# Designing an antibody Fv against ephrin-A5

The target is the receptor-binding domain of mouse ephrin-A5: ADRYAVYWNSSNPRFQRGDYHIDVCINDYLDVFCPHYEDSVPEDKTERYVLYMVNFDGYSACDHTSKGFKRWECNRPHSPNGPLKFSEKFQLFTPFSLGFEFRPGREYFYISSAIPDNGRRSCLKLKVFVRPTN

The starting Fv, with VH and VL each numbered sequentially: VH: EVQLVQSGAEVKKPGASVKVSCKASGYFKDEFRMHWVRQAPGQGLEWIGGISFYTRKAIYRRKFQGRVTMTADTSTSTVYMELSSLRSEDTAVYYCARAGFNYLAYWGQGTLVTVSS VL: DVQVTQSPSSLSASVGDRVTITCRSSQSLLNDLGRNLLSWYLHKPGKAPQLLIYEASNRASGVPDRFSGSGSGTDFTLTISSLQPEDFATYYCMQGLELPVTFGQGTKVEIK

A model of the two together, with the target as the first chain:
């Protein structure tokens, strides 16, 4: 299984182009790394985010309202253990799964909103295509 | 906004069956598994089982195996739970819930099922 | 099956009090992605249960800051920093690691 690292910050050139995407196979992993700063950087100069999984409309508009659900919070910019890391496994339905089931051949979308809300600041968004099985 | 709307209260006699519906609205419906949880008077929450909209396969808690059937109708975004051979101890409020990843994110309003002789 | 046990079964508290509820699991709830698969719910009679905390420490959307979750592995805590009148309810923990889904016995928080 492959792992894909995404550094979720506004200085990442992949986000600046506005078309950040990855193509994954079933059982691959996504690792999202939150912004992280030395203690000397004041909190008001740090990036902090709430990350959402959204449908295509939410992705296009960069708007999670009624278009998705909260996935993770990047809210510890000075964490002593380094950047917060959140992982996703693109697994199929199993009899032991409680919840969400990724489907081969479908696209999934992640966006963020800033903490605190900064209005029309840049939208960070990611598209994930799960390759068809076979 | 995700909403789960359940069918209305039922009164049944012992030995009968009851079928409760739960209609979902929102996005990612195929990817989210639906679950049923009940609460008998004076008791805690008890998971009954869950079903996938996509595969339509269900998994039931062992104590309900053989008495419960869960089905899903993708075209109407509705799941059903049928509980047979009802007993007085099956009197409870029955909730449907839509899972997030590893938690039950959204809940229906509940359906009171009363089994009385 | 994974079992979760809450403590206490009930408590009486006044508005403004700090309330702590614990949940213990029969096995570690830490998954292969490093997440603790425990969630907390609030339930009032006549209303649907409401998700408060997921993955041990993440606050669900719309849940006030006074609710927080902590813990790892087998031991978890829900804390209400300053109890409000609307917080008098029964609280449940739930493990999401594997099926069957199992809930704690519940903790009833009553006004004193």
């Amino acid at each position: 299984a492959d792992r894909y690292a995404v550094y979720w910050n506004s200085s990442n050139p992949r986000f600046q182009r506005g078309d950040y995407h990855i193509d994954v196979c079933i059982n691959d992993y996504l690792d999202v790394f939150c912004p992280h700063y030395e203690d000397s950087v004041p909190e008001d100069k740090t990036e902090r985010y709430v990350l959402y999984m959204v449908n295509f409309d939410g992705y296009s508009a960069c708007d999670h309202t009624s278009k998705g659900f909260k996935r993770w919070e990047c809210n510890r910019p000075h964490s002593p253990n380094g950047p917060l890391k959140f992982s996703e496994k693109f697994q199929l339905f199993t009899p032991f799964s409680l919840g969400f089931e990724f489907r081969p051949g479908r696209e999934y979308f992640y966006i963020s909103s800033a903490i605190p809300d900064n209005g029309r600041r840049s939208c960070l968004k990611l598209k994930v295509f799960v390759r068809p099985t076979n | 906004e995700v909403q789960l709307v359940q069918s209305g209260a039922e009164v049944k006699k012992p030995g009968a069956s009851v079928k409760v519906s739960c209609k979902a609205s929102g996005y990612f419906k195929d990817e989210f598994r639906m679950h049923w949880v009940r609460q008998a008077p004076g008791q805690g929450l008890e998971w009954i089982g869950g079903i996938s909209f996509y595969t339509r396969k269900a998994i039931y808690r062992r104590k309900f195996q053989g008495r419960v059937t869960m089905t899903a109708d993708t075209s109407t975004s509705t799941v059903y739970m049928e509980l047979s051979s009802l007993r007085s101890e099956d009197t409870a409020v029955y909730y449907c819930a839509r899972a997030g990843f590893n938690y039950l994110a959204y809940w229906g309003q509940g359906t009171l099922v009363t089994v009385s002789s | 099956d994974v079992q979760v046990t809450q403590s206490p079964s009930s408590l009486s508290a006044s508005v403004g009090d700090r309330v702590t509820i614990t949940c213990r699991s029969s096995q570690s709830l830490l998954n292969d992605l490093g997440r603790n698969l425990l969630s907390w719910y609030l339930h009032k009679p006549g209303k649907a249960p409401q998700l408060l905390i997921y993955e041990a420490s993440n606050r669900a959307s719309g849940v006030p800051d006074r609710f927080s979750g902590s813990g790892s592995g087998t031991d978890f805590t829900l804390t209400i920093s300053s109890l409000q009148p609307e917080d008098f309810a029964t609280y449940y923990c739930m493990q999401g690691l594997e099926l069957p889904v199992t809930f704690g016995q519940g903790t009833k928080v009553e006004i004193k």

All structures and changes in binding described here come from computation rather than measurement.

## Trial 1

VH Arg33, in CDR-H1, rests against target Phe93 and Ser97, hydrogen-bonds to the backbone of Thr94 and Ser97, and forms a salt bridge with Glu101. Should VH Arg33 to Ala be avoided?

Not necessarily; it is predicted to be neutral, and the starting design remains the running best. Alanine keeps the contact with target Phe93 and makes a backbone hydrogen bond with Gly99, which may help offset the lost polar contacts.

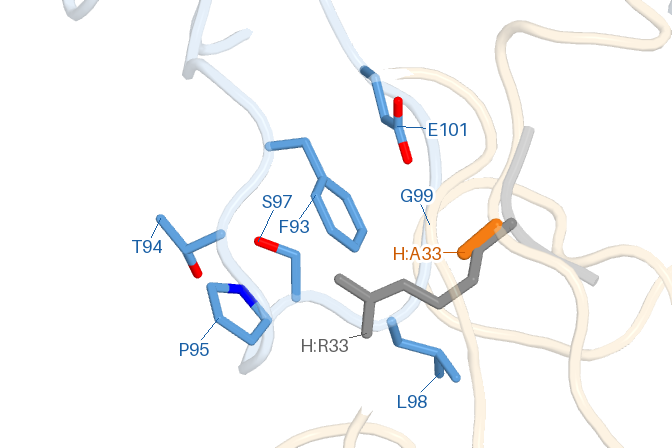
VH Arg33 to Ala, with the old side chain gray, the new one orange, and target residues including Phe93, Ser97 and Glu101 blue. In every panel, a dashed line is a polar contact in that particular model; the text follows the consensus of the predictions, so the two can differ.

## Trial 2

VH Arg33 pairs with target Glu101, VH Thr55 has no stable contact, VH Ala99 lies against target Leu98, and VL Glu98 grazes target Phe96. What is the binding outcome of combining VH Arg33 to Ala, VH Thr55 to Ser, VH Ala99 to Thr and VL Glu98 to Lys?

No meaningful shift is predicted, and none is kept. VH Thr99 still meets target Leu98, while the other new residues touch the target faintly or not at all. The set seems to add little, though opposing effects could be cancelling.

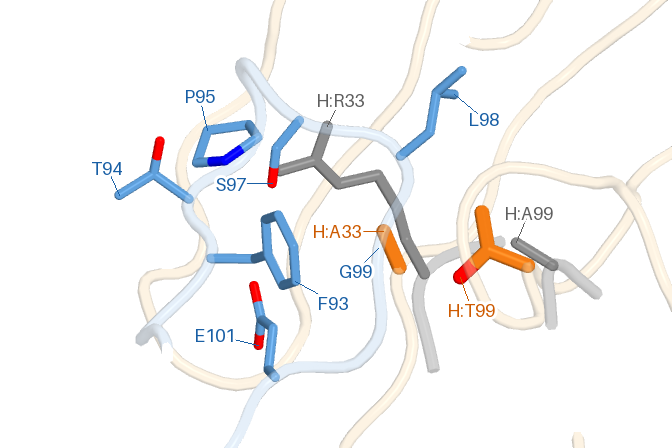
VH Arg33 to Ala and VH Ala99 to Thr, with target residues including Ser97, Leu98 and Gly99.

## Trial 3

VH Ala105, in CDR-H3, makes no lasting contact with the target. Does the Fv bind better with VH Ala105 to Leu?

Yes, slightly better in the prediction, and the mutation joins the running best. Leucine reaches target Phe69, a ring already contacted by VH Phe28, Phe32 and Phe101. The longer side chain probably extends this hydrophobic cluster.

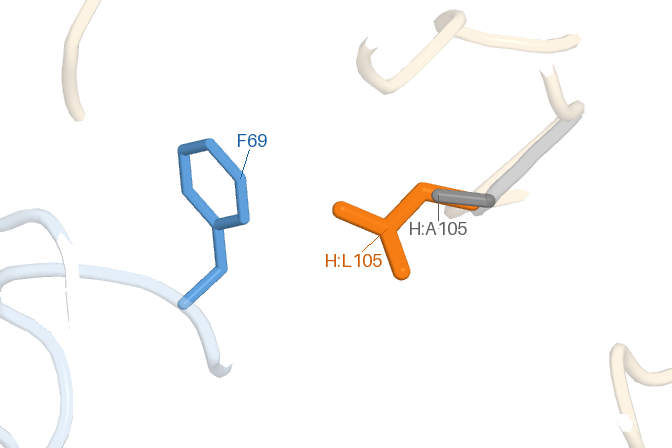
VH Ala105 to Leu, with target Phe69.

## Trial 4

VL Asn58, in CDR-L2, has no consistent partner on the target. Would the VL Asn58 to Trp variant be preferred over the running best for engaging ephrin-A5?

Yes, it is predicted to bind slightly better, and it is carried forward. Tryptophan lies against Glu73 and Phe86 on the target's strands, where its broad ring likely covers surface that asparagine cannot.

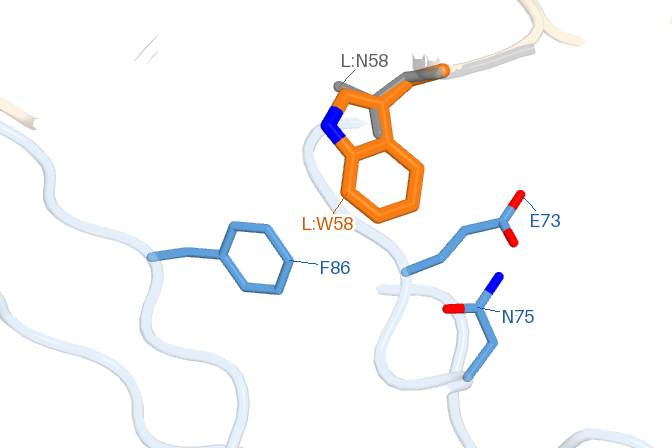
VL Asn58 to Trp, with target Glu73, Asn75 and Phe86.

## Trial 5

VH Tyr27 lies along target Asn55 and Ser66 through Phe69, hydrogen-bonding to the Gly68 backbone. VL Leu33 contacts target Tyr29, framework VL Tyr54 bonds to the backbone of target Arg71, and VL Gly96 skims target Leu98. Does combining VH Tyr27 to Thr, VL Leu33 to Val, VL Tyr54 to Thr and VL Gly96 to Val weaken or strengthen the association?

It greatly weakens the predicted association, so the running best stands. VH Thr27 reaches only target Asn55, and VL Val33 and Thr54 lose touch with the target. VL Val96 meets target Leu98, but VH His35 loses its hydrogen bond to that residue. Shortening several contact residues is a plausible cause, although no single mutation can be blamed.

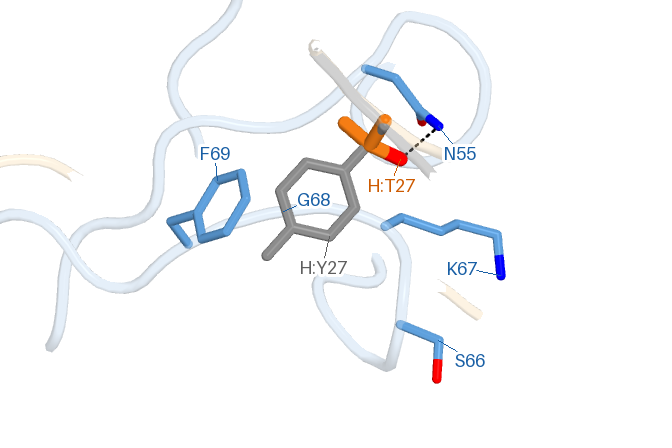
VH Tyr27 to Thr, with target Asn55 and Ser66 through Phe69.

## Trial 6

VH Phe101, in CDR-H3, nestles among target Met53, Phe69, Arg71, Glu88, Phe100 and Phe102, with a backbone hydrogen bond to Gly99. For binding, is VH Phe101 to His an upgrade or a downgrade?

Neither; it is computed to be a sideways move, and phenylalanine stays. Histidine still touches target Phe69, Arg71 and Phe100, and hydrogen-bonds to Arg71 and Glu88. This partly charged pocket apparently accepts polar bonds in exchange for some hydrophobic contact.

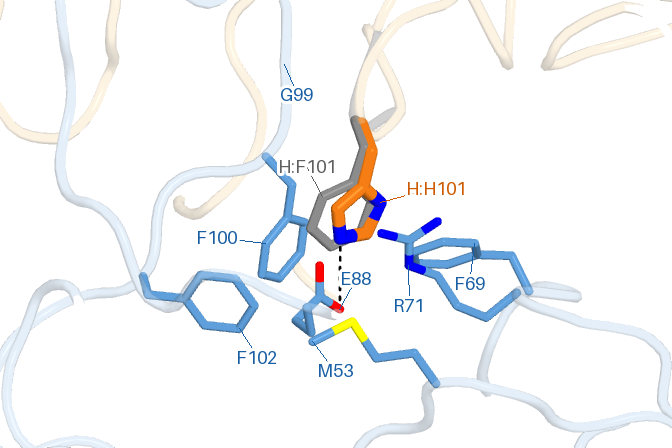
VH Phe101 to His, with target residues including Phe69, Arg71, Glu88 and Phe100.

## Trial 7

VH Arg33 engages target Phe93, Ser97, Leu98 and Glu101, VL Trp58 covers target Glu73 and Phe86, and VL Leu97 and Glu98 brush target Phe96. Should the combination of VH Arg33 to Ala, VL Trp58 to Asn, VL Leu97 to Tyr and VL Glu98 to Lys be avoided?

Yes, predicted binding drops, and the set is discarded. VH Ala33 again bonds to target Gly99, VL Tyr97 and Lys98 remain peripheral, and VL Asn58 loses the strand contacts. Removing the tryptophan probably contributes, but its earlier benefit is slight and may not explain the whole drop.

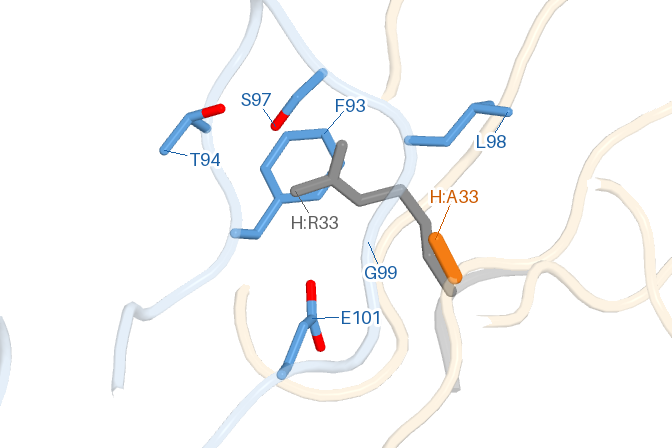
VH Arg33 to Ala, with target residues including Phe93, Gly99 and Glu101.

## Trial 8

VH Asp30, in CDR-H1, forms salt bridges with target Arg103 and Arg106. What is the binding outcome of VH Asp30 to Gln?

The prediction shows no meaningful shift, and aspartate is retained. Glutamine loses the salt bridges and only grazes target Arg103. Those charge pairs may be worth little because water competes for them.

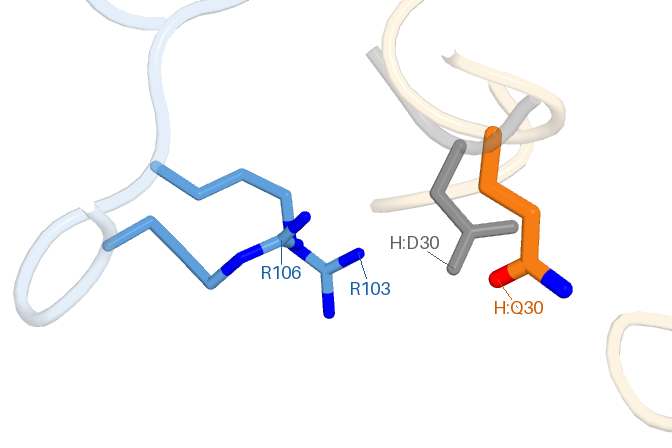
VH Asp30 to Gln, with target Arg103 and Arg106.

## Trial 9

VH Arg56 has no stable contact, VH Leu105 meets target Phe69, VL Trp58 covers target Glu73 and Phe86, and VL Glu98 skims target Phe96. Does the Fv bind better with VH Arg56 to Gly, VH Leu105 to Ala, VL Trp58 to Asn and VL Glu98 to Lys together?

No, it is predicted to bind worse, and the running best is unchanged. None of the new residues holds a contact with the target. Undoing both earlier gains is the simplest explanation, though the other mutations may contribute.

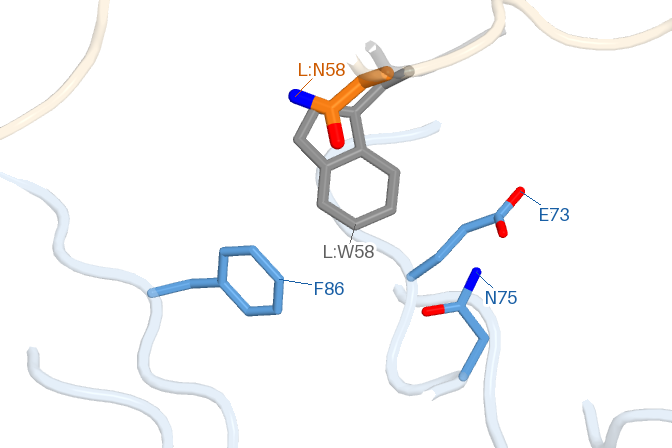
VL Trp58 to Asn, with target Glu73, Asn75 and Phe86.

## Trial 10

VH Arg33 engages target Phe93, Ser97, Leu98 and Glu101. VH Met34 and Thr55 have no lasting target contact, and VL Val101, in CDR-L3, just reaches target Leu98. Would a variant with VH Arg33 to Ala, VH Met34 to Gly, VH Thr55 to Ser and VL Val101 to Tyr be preferred over the running best?

Yes, it is predicted to bind better, and all four mutations are carried forward. VL Tyr101 rests on target Ser97 and hydrogen-bonds to its backbone. VH Ala33 fits against target Leu98 and Gly99, with a backbone bond to the latter.

The tyrosine is an appealing explanation, since the alanine alone is neutral in the starting design. However, VH Gly34 could also let CDR-H1 settle differently, so the credit belongs to the set.

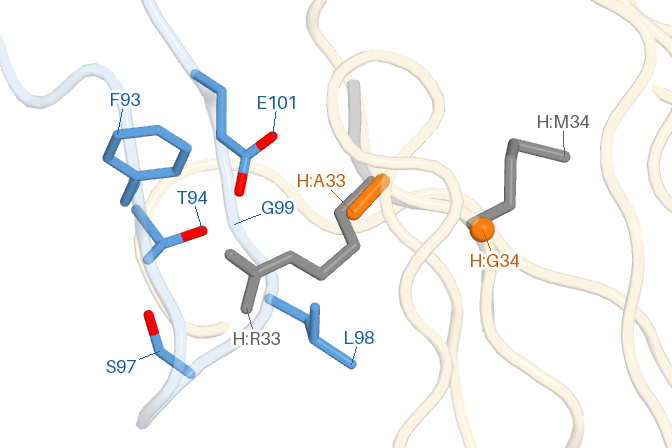
VH Arg33 to Ala and VH Met34 to Gly, with target residues including Ser97, Leu98 and Gly99.

## Trial 11

VH Glu31, in CDR-H1, touches target Phe100, forms a salt bridge with Arg106, and hydrogen-bonds to Tyr108 and the Glu101 backbone. Does VH Glu31 to Met weaken or strengthen the association?

It weakens the modelled association, so glutamate stays. Methionine still lies against target Phe100 and Tyr108 but makes none of the polar bonds. The site appears to need the carboxylate as well as a side chain of this length.

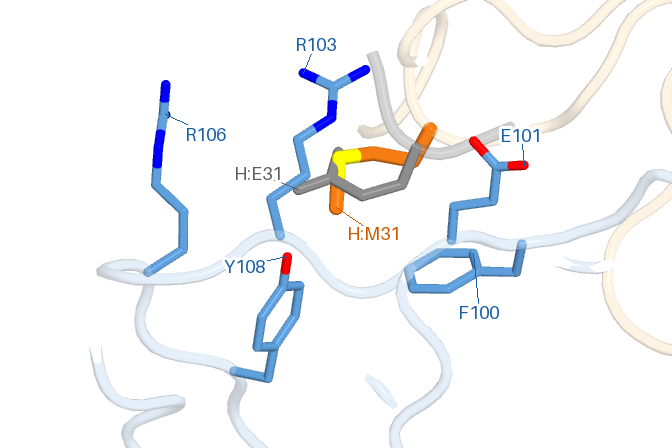
VH Glu31 to Met, with target residues including Phe100, Arg106 and Tyr108.

## Trial 12

VH His35, in CDR-H1, touches target Leu98 and hydrogen-bonds to its backbone. For binding, is VH His35 to Leu an upgrade or a downgrade?

Neither; predicted binding is about the same, and histidine remains. Leucine gives up the hydrogen bond but stays against target Leu98, suggesting that nonpolar contact serves about as well here.

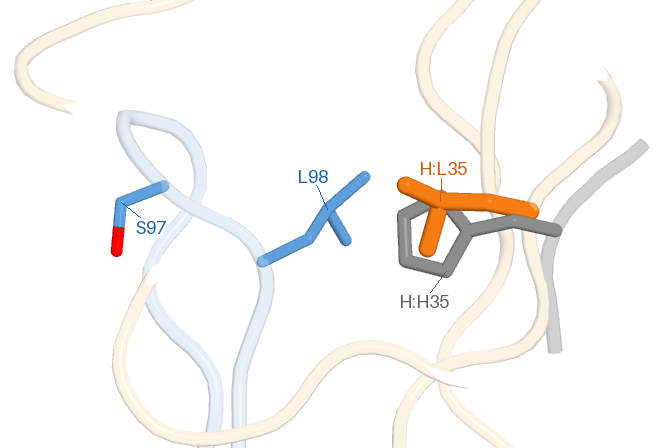
VH His35 to Leu, with target Ser97 and Leu98.

## Trial 13

VH Ala99, in CDR-H3, now only brushes target Leu98, Gly99 and Phe100. Should VH Ala99 to Thr be avoided?

Yes, computed binding drops, and alanine is kept. Threonine makes the same faint contacts, so these do not explain the result. Elsewhere, VH Ala33 loses its backbone bond to target Gly99, hinting that the branched side chain shifts nearby residues. The same mutation is part of the neutral set in trial 2, so its cost may depend on the surrounding sequence.

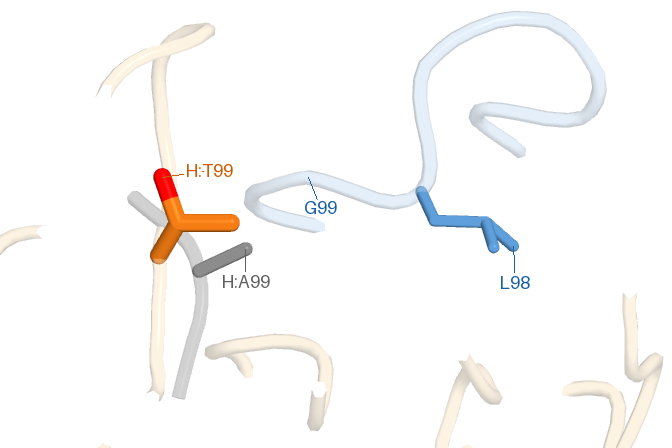
VH Ala99 to Thr, with target Leu98 and Gly99.

## Trial 14

VH Glu31 pairs with target Arg106 and also contacts Phe100, Glu101 and Tyr108. What is the binding outcome of VH Glu31 to Lys?

A reduction is predicted, and the running best stands. Lysine keeps the contact with target Phe100 and the backbone bond to Glu101, but loses Arg106 and Tyr108 and brings a positive charge near Arg103. Because uncharged methionine also lowers predicted binding, the missing carboxylate is the likely shared cause, with repulsion a possible addition.

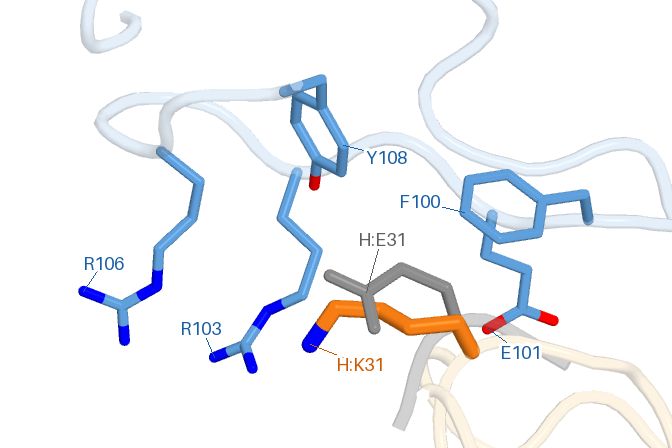
VH Glu31 to Lys, with target residues including Arg103, Arg106 and Tyr108.

## Trial 15

VH Phe28 sits among target Met53, Val54, Phe69, Phe100 and Tyr108. VH Ser52 hydrogen-bonds to target Glu101, VH Tyr54 touches target Leu92, Phe93 and Arg103, and VL Trp58 covers target Glu73 and Phe86. Does the Fv bind better with VH Phe28 to Trp, VH Ser52 to Arg, VH Tyr54 to Asp and VL Trp58 to Asn together?

No, it is predicted to bind far worse, and the set is dropped. The variant cannot be placed reliably on the target, so its contacts are unknown. Crowding at VH positions 28 and 52 and the loss of aromatic surface elsewhere are possible causes that this trial cannot separate.

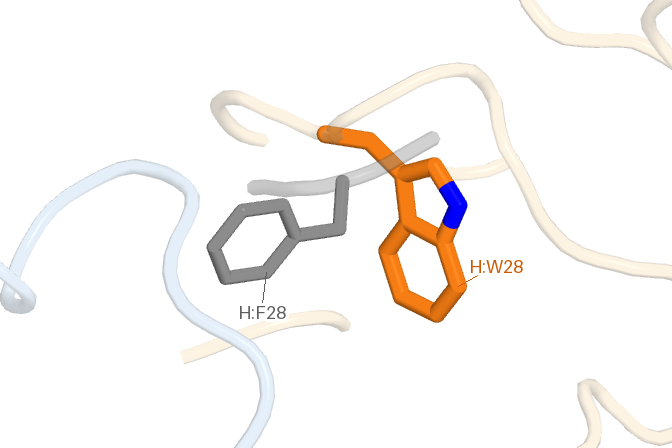
VH Phe28 to Trp, with the old binder laid onto the new pose and no target residue near enough to draw.

## The overall best design

The best design comes from trial 10: VH: EVQLVQSGAEVKKPGASVKVSCKASGYFKDEFAGHWVRQAPGQGLEWIGGISFYSRKAIYRRKFQGRVTMTADTSTSTVYMELSSLRSEDTAVYYCARAGFNYLLYWGQGTLVTVSS VL: DVQVTQSPSSLSASVGDRVTITCRSSQSLLNDLGRNLLSWYLHKPGKAPQLLIYEASWRASGVPDRFSGSGSGTDFTLTISSLQPEDFATYYCMQGLELPYTFGQGTKVEIK

It carries VH Arg33 to Ala, Met34 to Gly, Thr55 to Ser and Ala105 to Leu, plus VL Asn58 to Trp and Val101 to Tyr. It is predicted to bind far better than the starting Fv, and its interface is modelled with confidence.

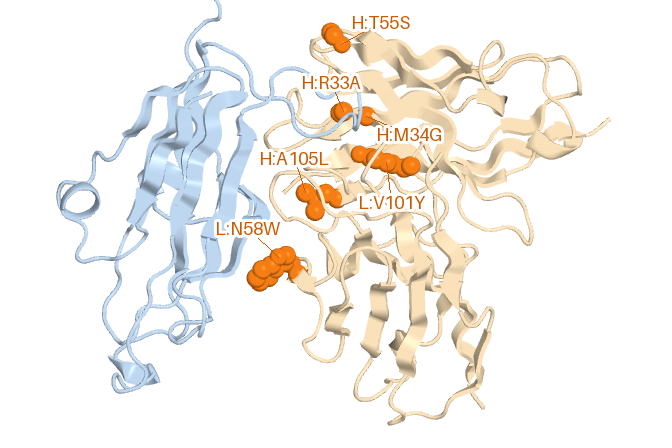
The whole final complex, with the target pale blue, the binder pale orange, and side chains that differ from the start as orange spheres.

## What ephrin-A5 wants from a binder

The predictions favor hydrophobic side chains around target Phe69 and Phe100, supplied by VH Tyr27, Phe28, Phe32, Phe101 and Leu105, with histidine tolerated at VH position 101. Beside this cluster, they favor glutamate at VH position 31, facing target Arg106 and Tyr108. The charge of VH Asp30 appears dispensable.

Along target Ser97 to Gly99, the favored arrangement has a small VH Ala33 and a hydrogen-bonding VL Tyr101, introduced together with VH Gly34 and Ser55. Either histidine or leucine suits VH position 35. Tryptophan at VL position 58 adds a slight predicted gain over the target's strands.

The predictions argue against methionine or lysine at VH position 31 and, in the final design, threonine at VH position 99. The largest predicted losses come from replacing several established contact residues at once, including aromatic ones.